# Mutating an antibody Fv against an EAL domain-containing protein

The target is an EAL domain-containing protein, possibly just one domain of it: MEKEVLKKAEKIMELAESIVDDLQDNSKTYTEAIDKLQAMKLETQLDDFIYSTLHLRMVQEKPTVKDRLRFD

The starting Fv, with its heavy chain (HC) and light chain (LC) each numbered sequentially: VH: QVQLVQSGGGVVQPRRSLRLSCAASGFTFSYYFMHWVRQAPGKGLEWVAVILPDGDRKYYADSVKGRFTVSRDNSKNTLYLQMNSLRAEDTSVYYCARLQPGRGKFPIGQTYFDTWGQGTLVTVSS VL: QPVLTQPPSASGSPGQRVTISCSGSSSNSLFPFINWYQQLPGTAPKLLIYSNNKRPSGVPDRFSGSKSGTSASLAISGLQSEDEAVYYCAALDFFNPNVWVFGGGTKLTVL

Predicted starting complex, target first:
């Protein structure tokens, strides 16, 4: 029971990450991706997950003053 | 050098208010999730709140919801915790902390608190 | 409310290996990724392990983490007197991915 639920949870996470990939692949900046996310009007928890993942990915790229300007 | 410097603690009576500050330096503050974590004397760590980079998305532990408000001023590189309707059980050392993602594809699962403030004692005593 | 459970104390002699457990409640939450923090008296916590078993730069390899199902472990080999501290597990709630939970902490005594 618990093992199968954990497997399903991991697949949900992978699918949600795939949505983030699609937003980034169709956007030139993180600001554009966030704007598209807001326009989709997704369910609150999914919206928060994607929003958070976009920002964490931005930090993983080690933003600088230049990257901050691109963000806006 | 990444640094978080806290201020604003003290002794207050129950049902009163207090505002904590956490000043950041050495990094682009506006890009980071910022958290508050507290520790009652002789007890363990308890997560309190997070505020996301936009300054609008905020989440709270059930124990403080409705009484505490986290906020940030990205132009001043400062994180705040407004604590209203204080209770004796809110007595704690309060830490601010920066959330850092590790490397990898699923960053939400690879985050940790990498930089902590020095801690600020809040004592709620009649 | 999700809960992470740790034994309140652990002990070992210098040079020995000690393990500290951390179990998640299985009722409403999943904790796929466990972090471990060390807290020395009077100081802020310090990261030891993130994402179950990853060690950040500057943490000795005698600290290791593992996870099997809902149970996670921190192992400390070659125990030293400076390892005397309180150790916390922590996790992000999968269903509320901005909310964190800490375990109750394990006080490690080096005999």
């Amino acid at each position: 029971m618990e093992k199968e639920v954990l497997k399903k949870a991991e697949k949900i996470m992978e699918l949600a990450e795939s949505i983030v990939d699609d937003l980034q692949d169709n956007s030139k900046t993180y600001t554009e991706a966030i704007d598209k996310l807001q326009a989709m009007k997704l369910e609150t928890q999914l919206d928060d997950f994607i929003y958070s993942t976009l920002h964490l990915r931005m930090v993983q790229e080690k933003p600088t003053v230049k990257d901050r300007l691109r963000f806006d | 050098q990444v640094q978080l410097v806290q201020s604003g603690g003290g002794v207050v009576q129950p049902r009163r208010s207090l505002r904590l500050s956490c000043a950041a330096s050495g990094f682009t503050f506006s890009y980071y999730f910022m958290h508050w974590v507290r520790q009652a004397p002789g007890k363990g760590l308890e997560w309190v709140a997070v505020i996301l980079p936009d300054g609008d998305r905020k989440y709270y532990a059930d124990s403080v919801k409705g009484r505490f408000t986290v906020s940030r001023d990205n132009s001043k590189n400062t994180l705040y915790l407004q604590m209203n309707s204080l209770r004796a059980e809110d007595t704690s050392v309060y830490y601010c902390a920066r959330l850092q993602p590790g490397r990898g594809k699923f960053p939400i699962g690879q985050t940790y608190f990498d930089t902590w403030g020095q801690g600020t004692l809040v004592t709620v005593s009649s | 409310q999700p809960v992470l459970t740790q034994p309140p104390s652990a002990s070992g002699s210098p040079g020995q290996r000690v393990t500290i457990s951390c179990s998640g409640s299985s009722s409403n939450s999943l904790f796929p990724f466990i972090n471990w923090y060390q807290q020395l008296p009077g100081t802020a916590p310090k990261l030891l392990i993130y994402s179950n078993n990853k060690r950040p730069s500057g943490v000795p390899d005698r600290f290791s983490g593992s996870k099997s199902g809902t149970s996670a472990s921190l192992a400390i080999s070659g125990l030293q007197s400076e390892d005397e501290a309180v150790y916390y597990c922590a996790a992000l709630d999968f269903f509320n991915p901005n909310v964190w939970v800490f375990g109750g902490g394990t006080k490690l005594t080096v005999l």

Nothing here has been tested at the bench, so every structure and every change in binding is a computed prediction.

## HC Lys105Leu

Q: Could you check whether HC Lys105Leu gives the target a stronger partner than the starting design?

A: No, a far weaker one is predicted. The lysine has no stable contact with the target, yet the leucine mutant cannot be placed reliably. The contacts do not explain this loss, and the starting design remains the parent sequence.

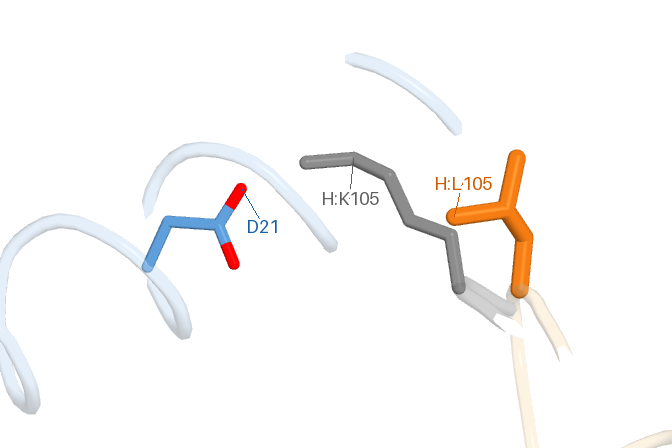
HC Lys105Leu and target Asp21, with the old side chain in gray, the new one in orange and the target in blue. Here and below, any dashes link polar atoms that lie close in one sampled model; a bond that most other predictions lack is treated as absent in the text.

## HC Tyr31Asp, HC Tyr59Lys and LC Ser57Thr

Q: What's the binding outcome of combining these mutations?

A: A predicted improvement. HC Tyr59 hydrogen-bonds to target Asp48, whereas lysine forms a salt bridge with it and hydrogen-bonds to target Gln45. The smaller HC Asp31 still rests against target Met58 but gives up Pro63 and Arg68. LC position 57 makes no lasting contact either way. Charge pairing at HC position 59 plausibly helps, though this mutant cannot separate the effects. All three mutations enter the parent sequence.

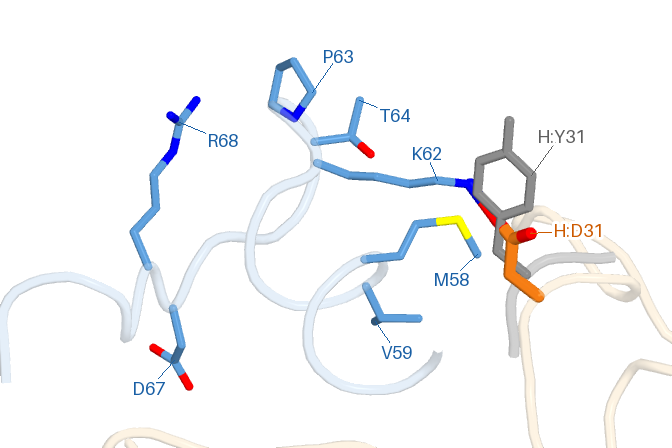
HC Tyr31Asp with target residues including Met58, Pro63 and Arg68.

## HC Pro53Glu, HC Arg57Tyr and HC Gly104Asp

Q: Would this set make the antibody better or worse at binding?

A: Far worse, by prediction, with no dependable bound structure. In the parent sequence, HC Pro53 lies against target His55, HC Arg57 forms salt bridges with target Asp47 and Asp48, and HC Gly104 grazes target Gln60. Removing a positive charge from that acidic patch may be costly, but any of the three could be responsible.

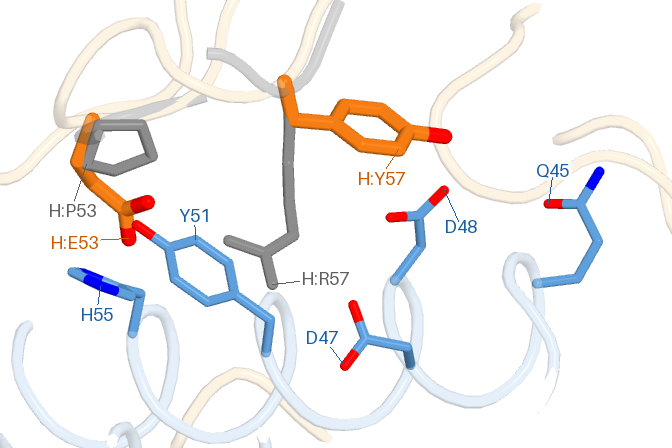
HC Arg57Tyr and HC Pro53Glu, overlaid on the parent sequence's pose, with target Asp47, Asp48, Tyr51 and His55.

## LC Asn96Tyr and LC Asn98His

Q: In which direction does binding move when both asparagines are replaced?

A: Downward: modelled binding deteriorates. LC His98 keeps the hydrogen bond to target Ser52, but LC Tyr96 only brushes target Gln45, where asparagine makes a hydrogen bond. The antibody shifts, and HC Lys59 and LC Pro97 also lose their contacts with that glutamine. The larger rings may fit this polar corner poorly.

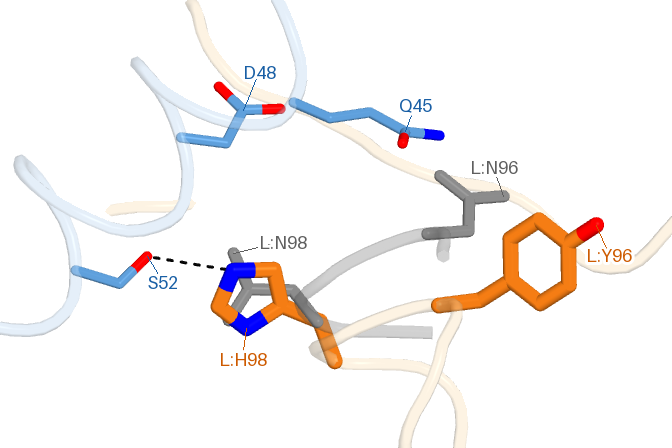
LC Asn96Tyr and LC Asn98His with target Gln45, Asp48 and Ser52.

## LC Leu30Arg

Q: Is the effect of LC Leu30Arg on affinity positive, negative or null?

A: Negative, in the prediction. Leucine nestles against target Val5 and Leu6, while arginine finds no lasting partner. The antibody settles differently, trading several HC contacts for others. A charged side chain probably suits this hydrophobic stretch of helix less well.

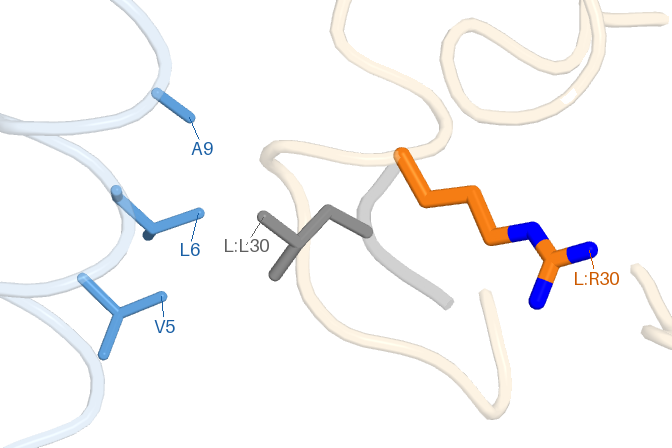
LC Leu30Arg with target Val5, Leu6 and Ala9.

## HC Asp31Lys, HC Pro101Lys and LC Phe95Lys

Q: With these three lysines, is binding increased, decreased or unchanged?

A: Greatly decreased, as computed, and no trustworthy complex emerges. In the parent sequence, HC Pro101 sits against target Leu56, Val59 and Gln60, HC Asp31 meets target Met58, and LC Phe95 skims target Gln45. Putting a charge on the proline's largely nonpolar footing is one possible cause.

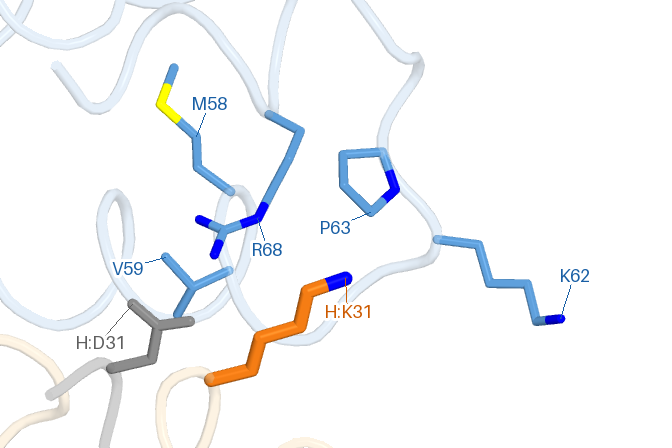
HC Asp31Lys with target Met58, Lys62 and Arg68.

## HC Pro101Met and LC Phe95Asn

Q: Does this pair give the target a stronger partner than the parent sequence?

A: No, the expected partner is much weaker, and its position on the target is uncertain. Methionine is nonpolar, so if HC position 101 is to blame, charge is not the whole story. Proline's rigid ring may shape the loop against target Leu56, Val59 and Gln60. However, both mutants that remove it also replace LC Phe95, which could matter despite its slight contact.

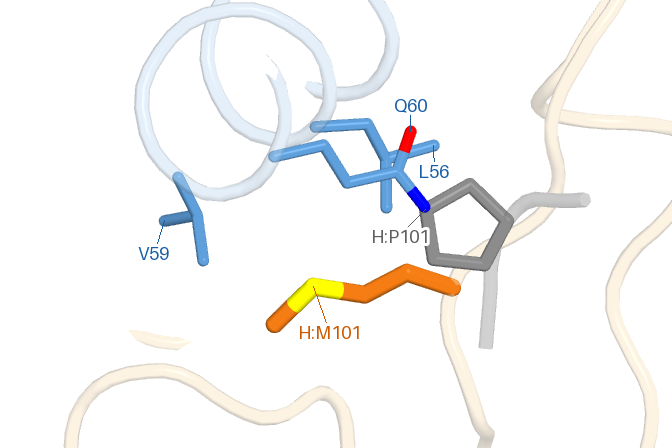
HC Pro101Met with target Leu56, Val59 and Gln60.

## HC Phe33Leu, HC Leu52Tyr and HC Phe106Gly

Q: What happens to binding with these three HC mutations?

A: A large predicted reduction, with no reliable binding geometry. In the parent sequence, HC Phe33 covers target Ser52, His55 and Leu56, HC Leu52 meets target Tyr51, and HC Phe106 lies along target Met13, Glu14 and Glu17. Shrinking two side chains while enlarging another probably spoils the fit, though their shares are unknown.

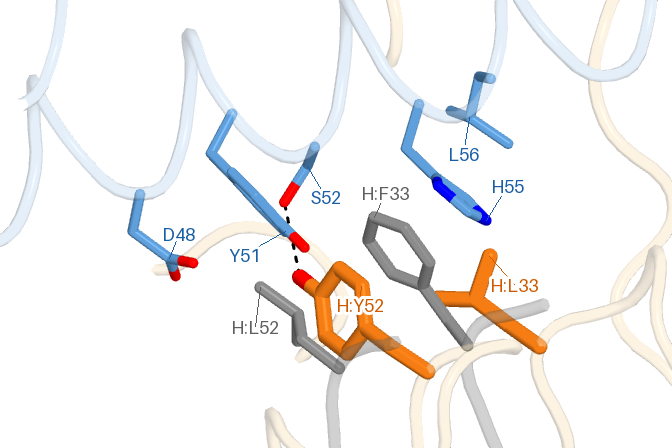
HC Leu52Tyr and HC Phe33Leu with target Tyr51, Ser52, His55 and Leu56.

## HC Tyr32Arg and HC Gly102Phe

Q: Would the antibody bind better or worse with this pair?

A: Worse, according to the model. HC Arg32 loses the tyrosine's contact with target Val59. HC Phe102 exchanges glycine's backbone hydrogen bond to target Gln60 for glancing contacts with target Leu56, Arg57 and Gln60. New contacts elsewhere apparently fail to compensate, and the added ring seems to find no pocket.

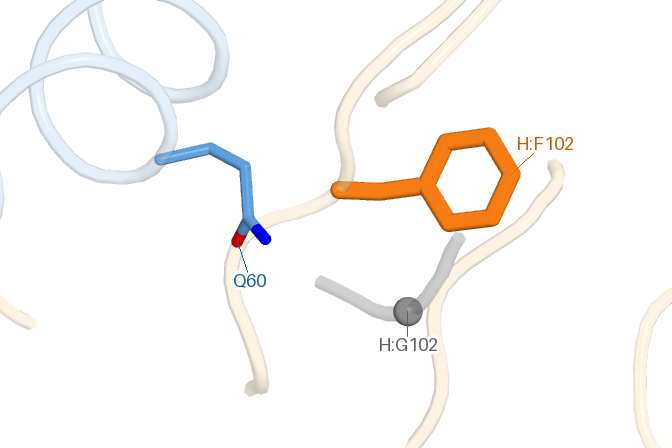
HC Gly102Phe and target Gln60, with the earlier binder overlaid on the mutant's pose.

## HC Phe106Tyr and LC Asn96Arg

Q: For this double mutant, which way does binding go?

A: Upward: predicted binding improves. HC Tyr106 preserves the ring's packing against target Met13, Glu14 and Glu17 and adds a hydrogen bond to Glu14. LC Arg96 loses asparagine's hydrogen bond to target Gln45 and only grazes it. The new hydroxyl could help, as could extra positive charge near an acidic surface. Both mutations join the parent sequence.

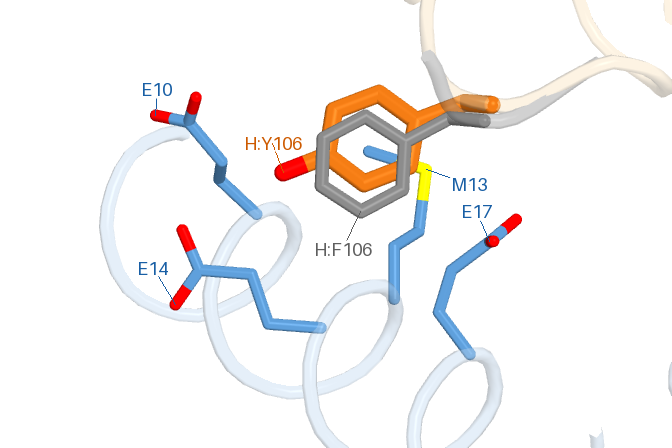
HC Phe106Tyr with target Glu10, Met13, Glu14 and Glu17.

## LC Arg96Asp

Q: Does LC Arg96Asp have a positive, negative or null effect on affinity?

A: A strongly negative one is predicted. Both side chains merely skim target Gln45, but hydrogen bonds vanish elsewhere, including those from HC Lys59 to target Gln45 and from HC Tyr106 to target Glu14. Aspartate may be repelled by target Asp47 and Asp48, suggesting that charge can matter without close contact.

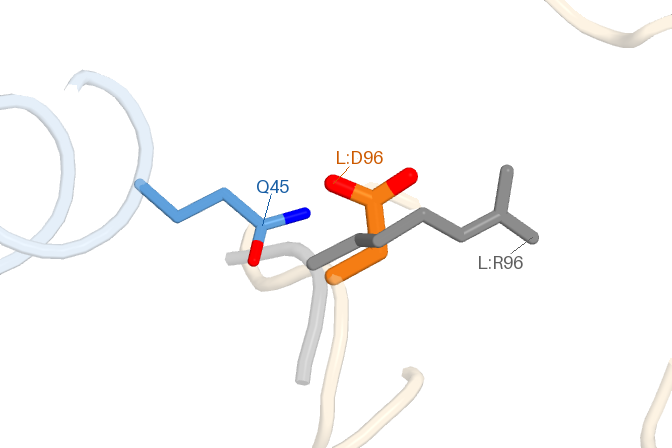
LC Arg96Asp with target Gln45.

## HC Phe33Gln

Q: How would you classify binding after HC Phe33Gln: increased, decreased or unchanged?

A: Sharply decreased, in the model. Phenylalanine presses against target Ser52, His55 and Leu56, whereas glutamine scarcely reaches Ser52. New polar contacts from HC Gly104 and HC Lys105 do not rescue it. As a lone mutation, this is good evidence that the broad, nonpolar ring matters.

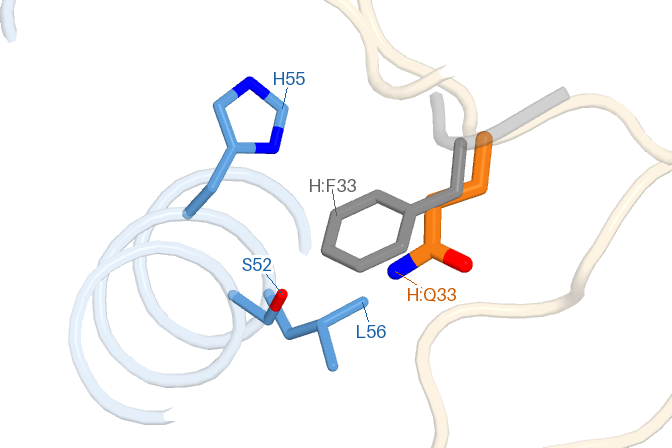
HC Phe33Gln with target Ser52, His55 and Leu56.

## HC Phe33His, HC Tyr106Phe and HC Thr111Asp

Q: Could you check whether this trio makes a stronger partner than the parent sequence?

A: No, it is predicted to be far weaker, with no convincing placement. The mutations make the ring at HC position 33 smaller and more polar, remove the HC Tyr106 hydroxyl near target Glu14, and put a charge where HC Thr111 touches target Leu56. Earlier designs tolerate HC Phe106, so the other two are likelier suspects.

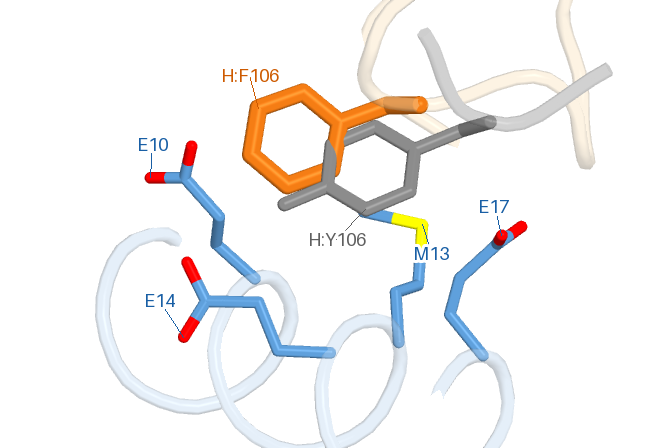
HC Tyr106Phe, overlaid on the parent sequence's pose, with target Met13, Glu14 and Glu17.

## HC Lys59Tyr

Q: What's the outcome of restoring the original residue with HC Lys59Tyr?

A: A reduction in computed binding. Tyrosine hydrogen-bonds to target Asp48, but lysine's salt bridge there and its hydrogen bond to target Gln45 are gone. This reversal isolates one of the earlier mutations and supports the idea that a positive charge suits the site.

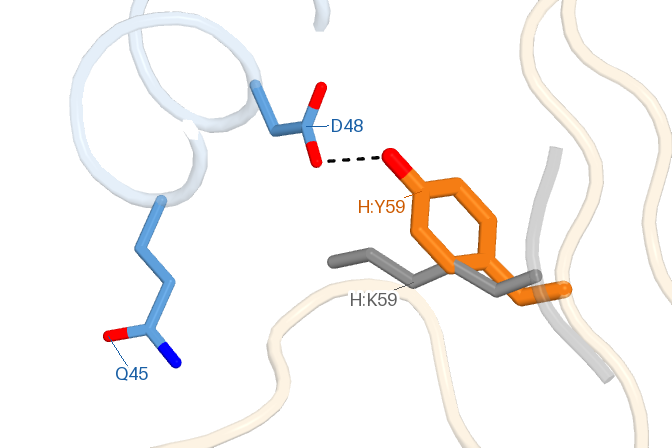
HC Lys59Tyr with target Gln45 and Asp48.

## HC Gly104Val

Q: Hypothetically, would HC Gly104Val make binding worse or better?

A: Much worse, the prediction says. Valine gains a backbone hydrogen bond to target Gln60, which glycine only brushes. However, HC Tyr106 loses its packing against target Met13 and its hydrogen bond to Glu14, and HC Pro107 leaves target Thr53. The loop may need glycine's flexibility, which would also fit the earlier mutant containing HC Gly104Asp.

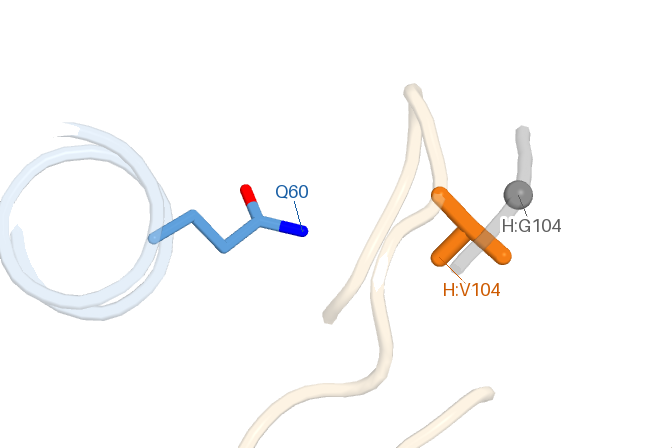
HC Gly104Val with target Gln60.

## HC Gln100Asp

Q: For HC Gln100Asp, what is the direction of any change in binding?

A: Upward: binding is expected to improve. Glutamine has no steady partner, while aspartate forms a salt bridge with target Arg68, the likely source of the gain. HC Asp31 also reaches target Lys62, and HC Pro101 gains a backbone hydrogen bond to target Gln60. In exchange, HC Asp54 leaves target Tyr51, HC Pro101 leaves target Leu56, and HC Arg98 approaches the like-charged target Arg68. The mutation is kept.

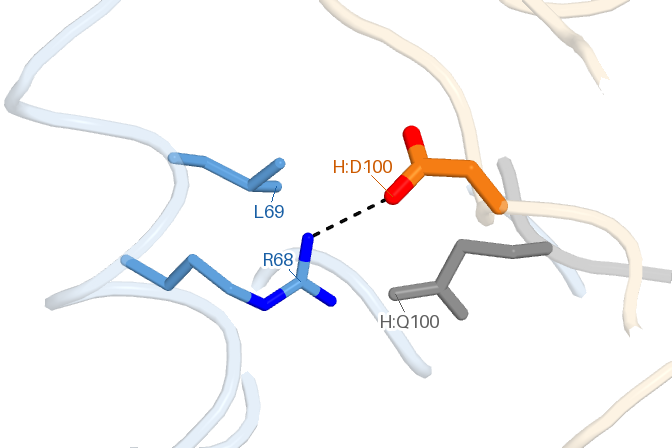
HC Gln100Asp with target Arg68 and Leu69.

## The final design and what the target wants

The best design carries HC Tyr31Asp, Tyr59Lys, Gln100Asp and Phe106Tyr, plus LC Ser57Thr and Asn96Arg. It is predicted to bind far better than the starting Fv, with a confidently modelled interface.

Its sequence: VH: QVQLVQSGGGVVQPRRSLRLSCAASGFTFSDYFMHWVRQAPGKGLEWVAVILPDGDRKKYADSVKGRFTVSRDNSKNTLYLQMNSLRAEDTSVYYCARLDPGRGKYPIGQTYFDTWGQGTLVTVSS VL: QPVLTQPPSASGSPGQRVTISCSGSSSNSLFPFINWYQQLPGTAPKLLIYSNNKRPTGVPDRFSGSKSGTSASLAISGLQSEDEAVYYCAALDFFRPNVWVFGGGTKLTVL

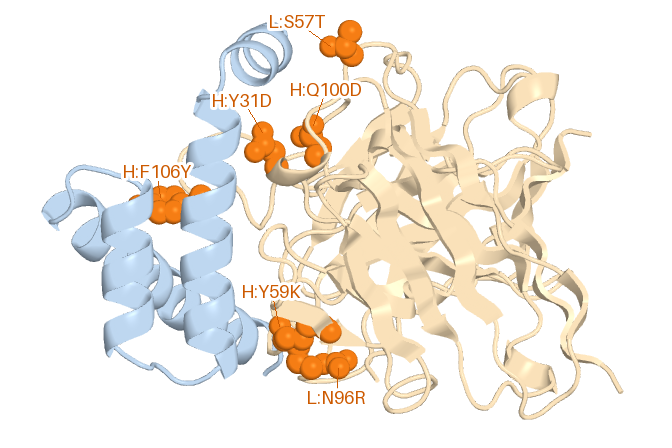
The final complex, with the target in pale blue, the binder in pale orange and the side chains that differ from the start as orange spheres.

The predictions favor nonpolar packing surrounded by locally matched charges. The clearest packing preferences are phenylalanine at HC position 33, against target Ser52, His55 and Leu56, and leucine at LC position 30, against target Val5 and Leu6.

Around target Asp47 and Asp48, they favor positive side chains: HC Lys59 has direct support, HC Arg57 supplies salt bridges, and arginine fares far better than aspartate at LC position 96. Target Arg68 calls for the opposite charge, provided by HC Asp100.

In the long HC loop, the predictions favor keeping Gly104 and, less certainly, Pro101, Gly102 and Tyr106, whose positions change only alongside others. In the final complex, that tyrosine hydrogen-bonds to target Asp21 rather than Glu14. HC Lys105 is also worth keeping: it looks idle at first but ends up in a salt bridge with target Asp21.

The changes to avoid, by these predictions, are polar or charged replacements at the nonpolar anchors, negative charge near the target's acidic patch, and extra bulk in place of the HC loop's glycines.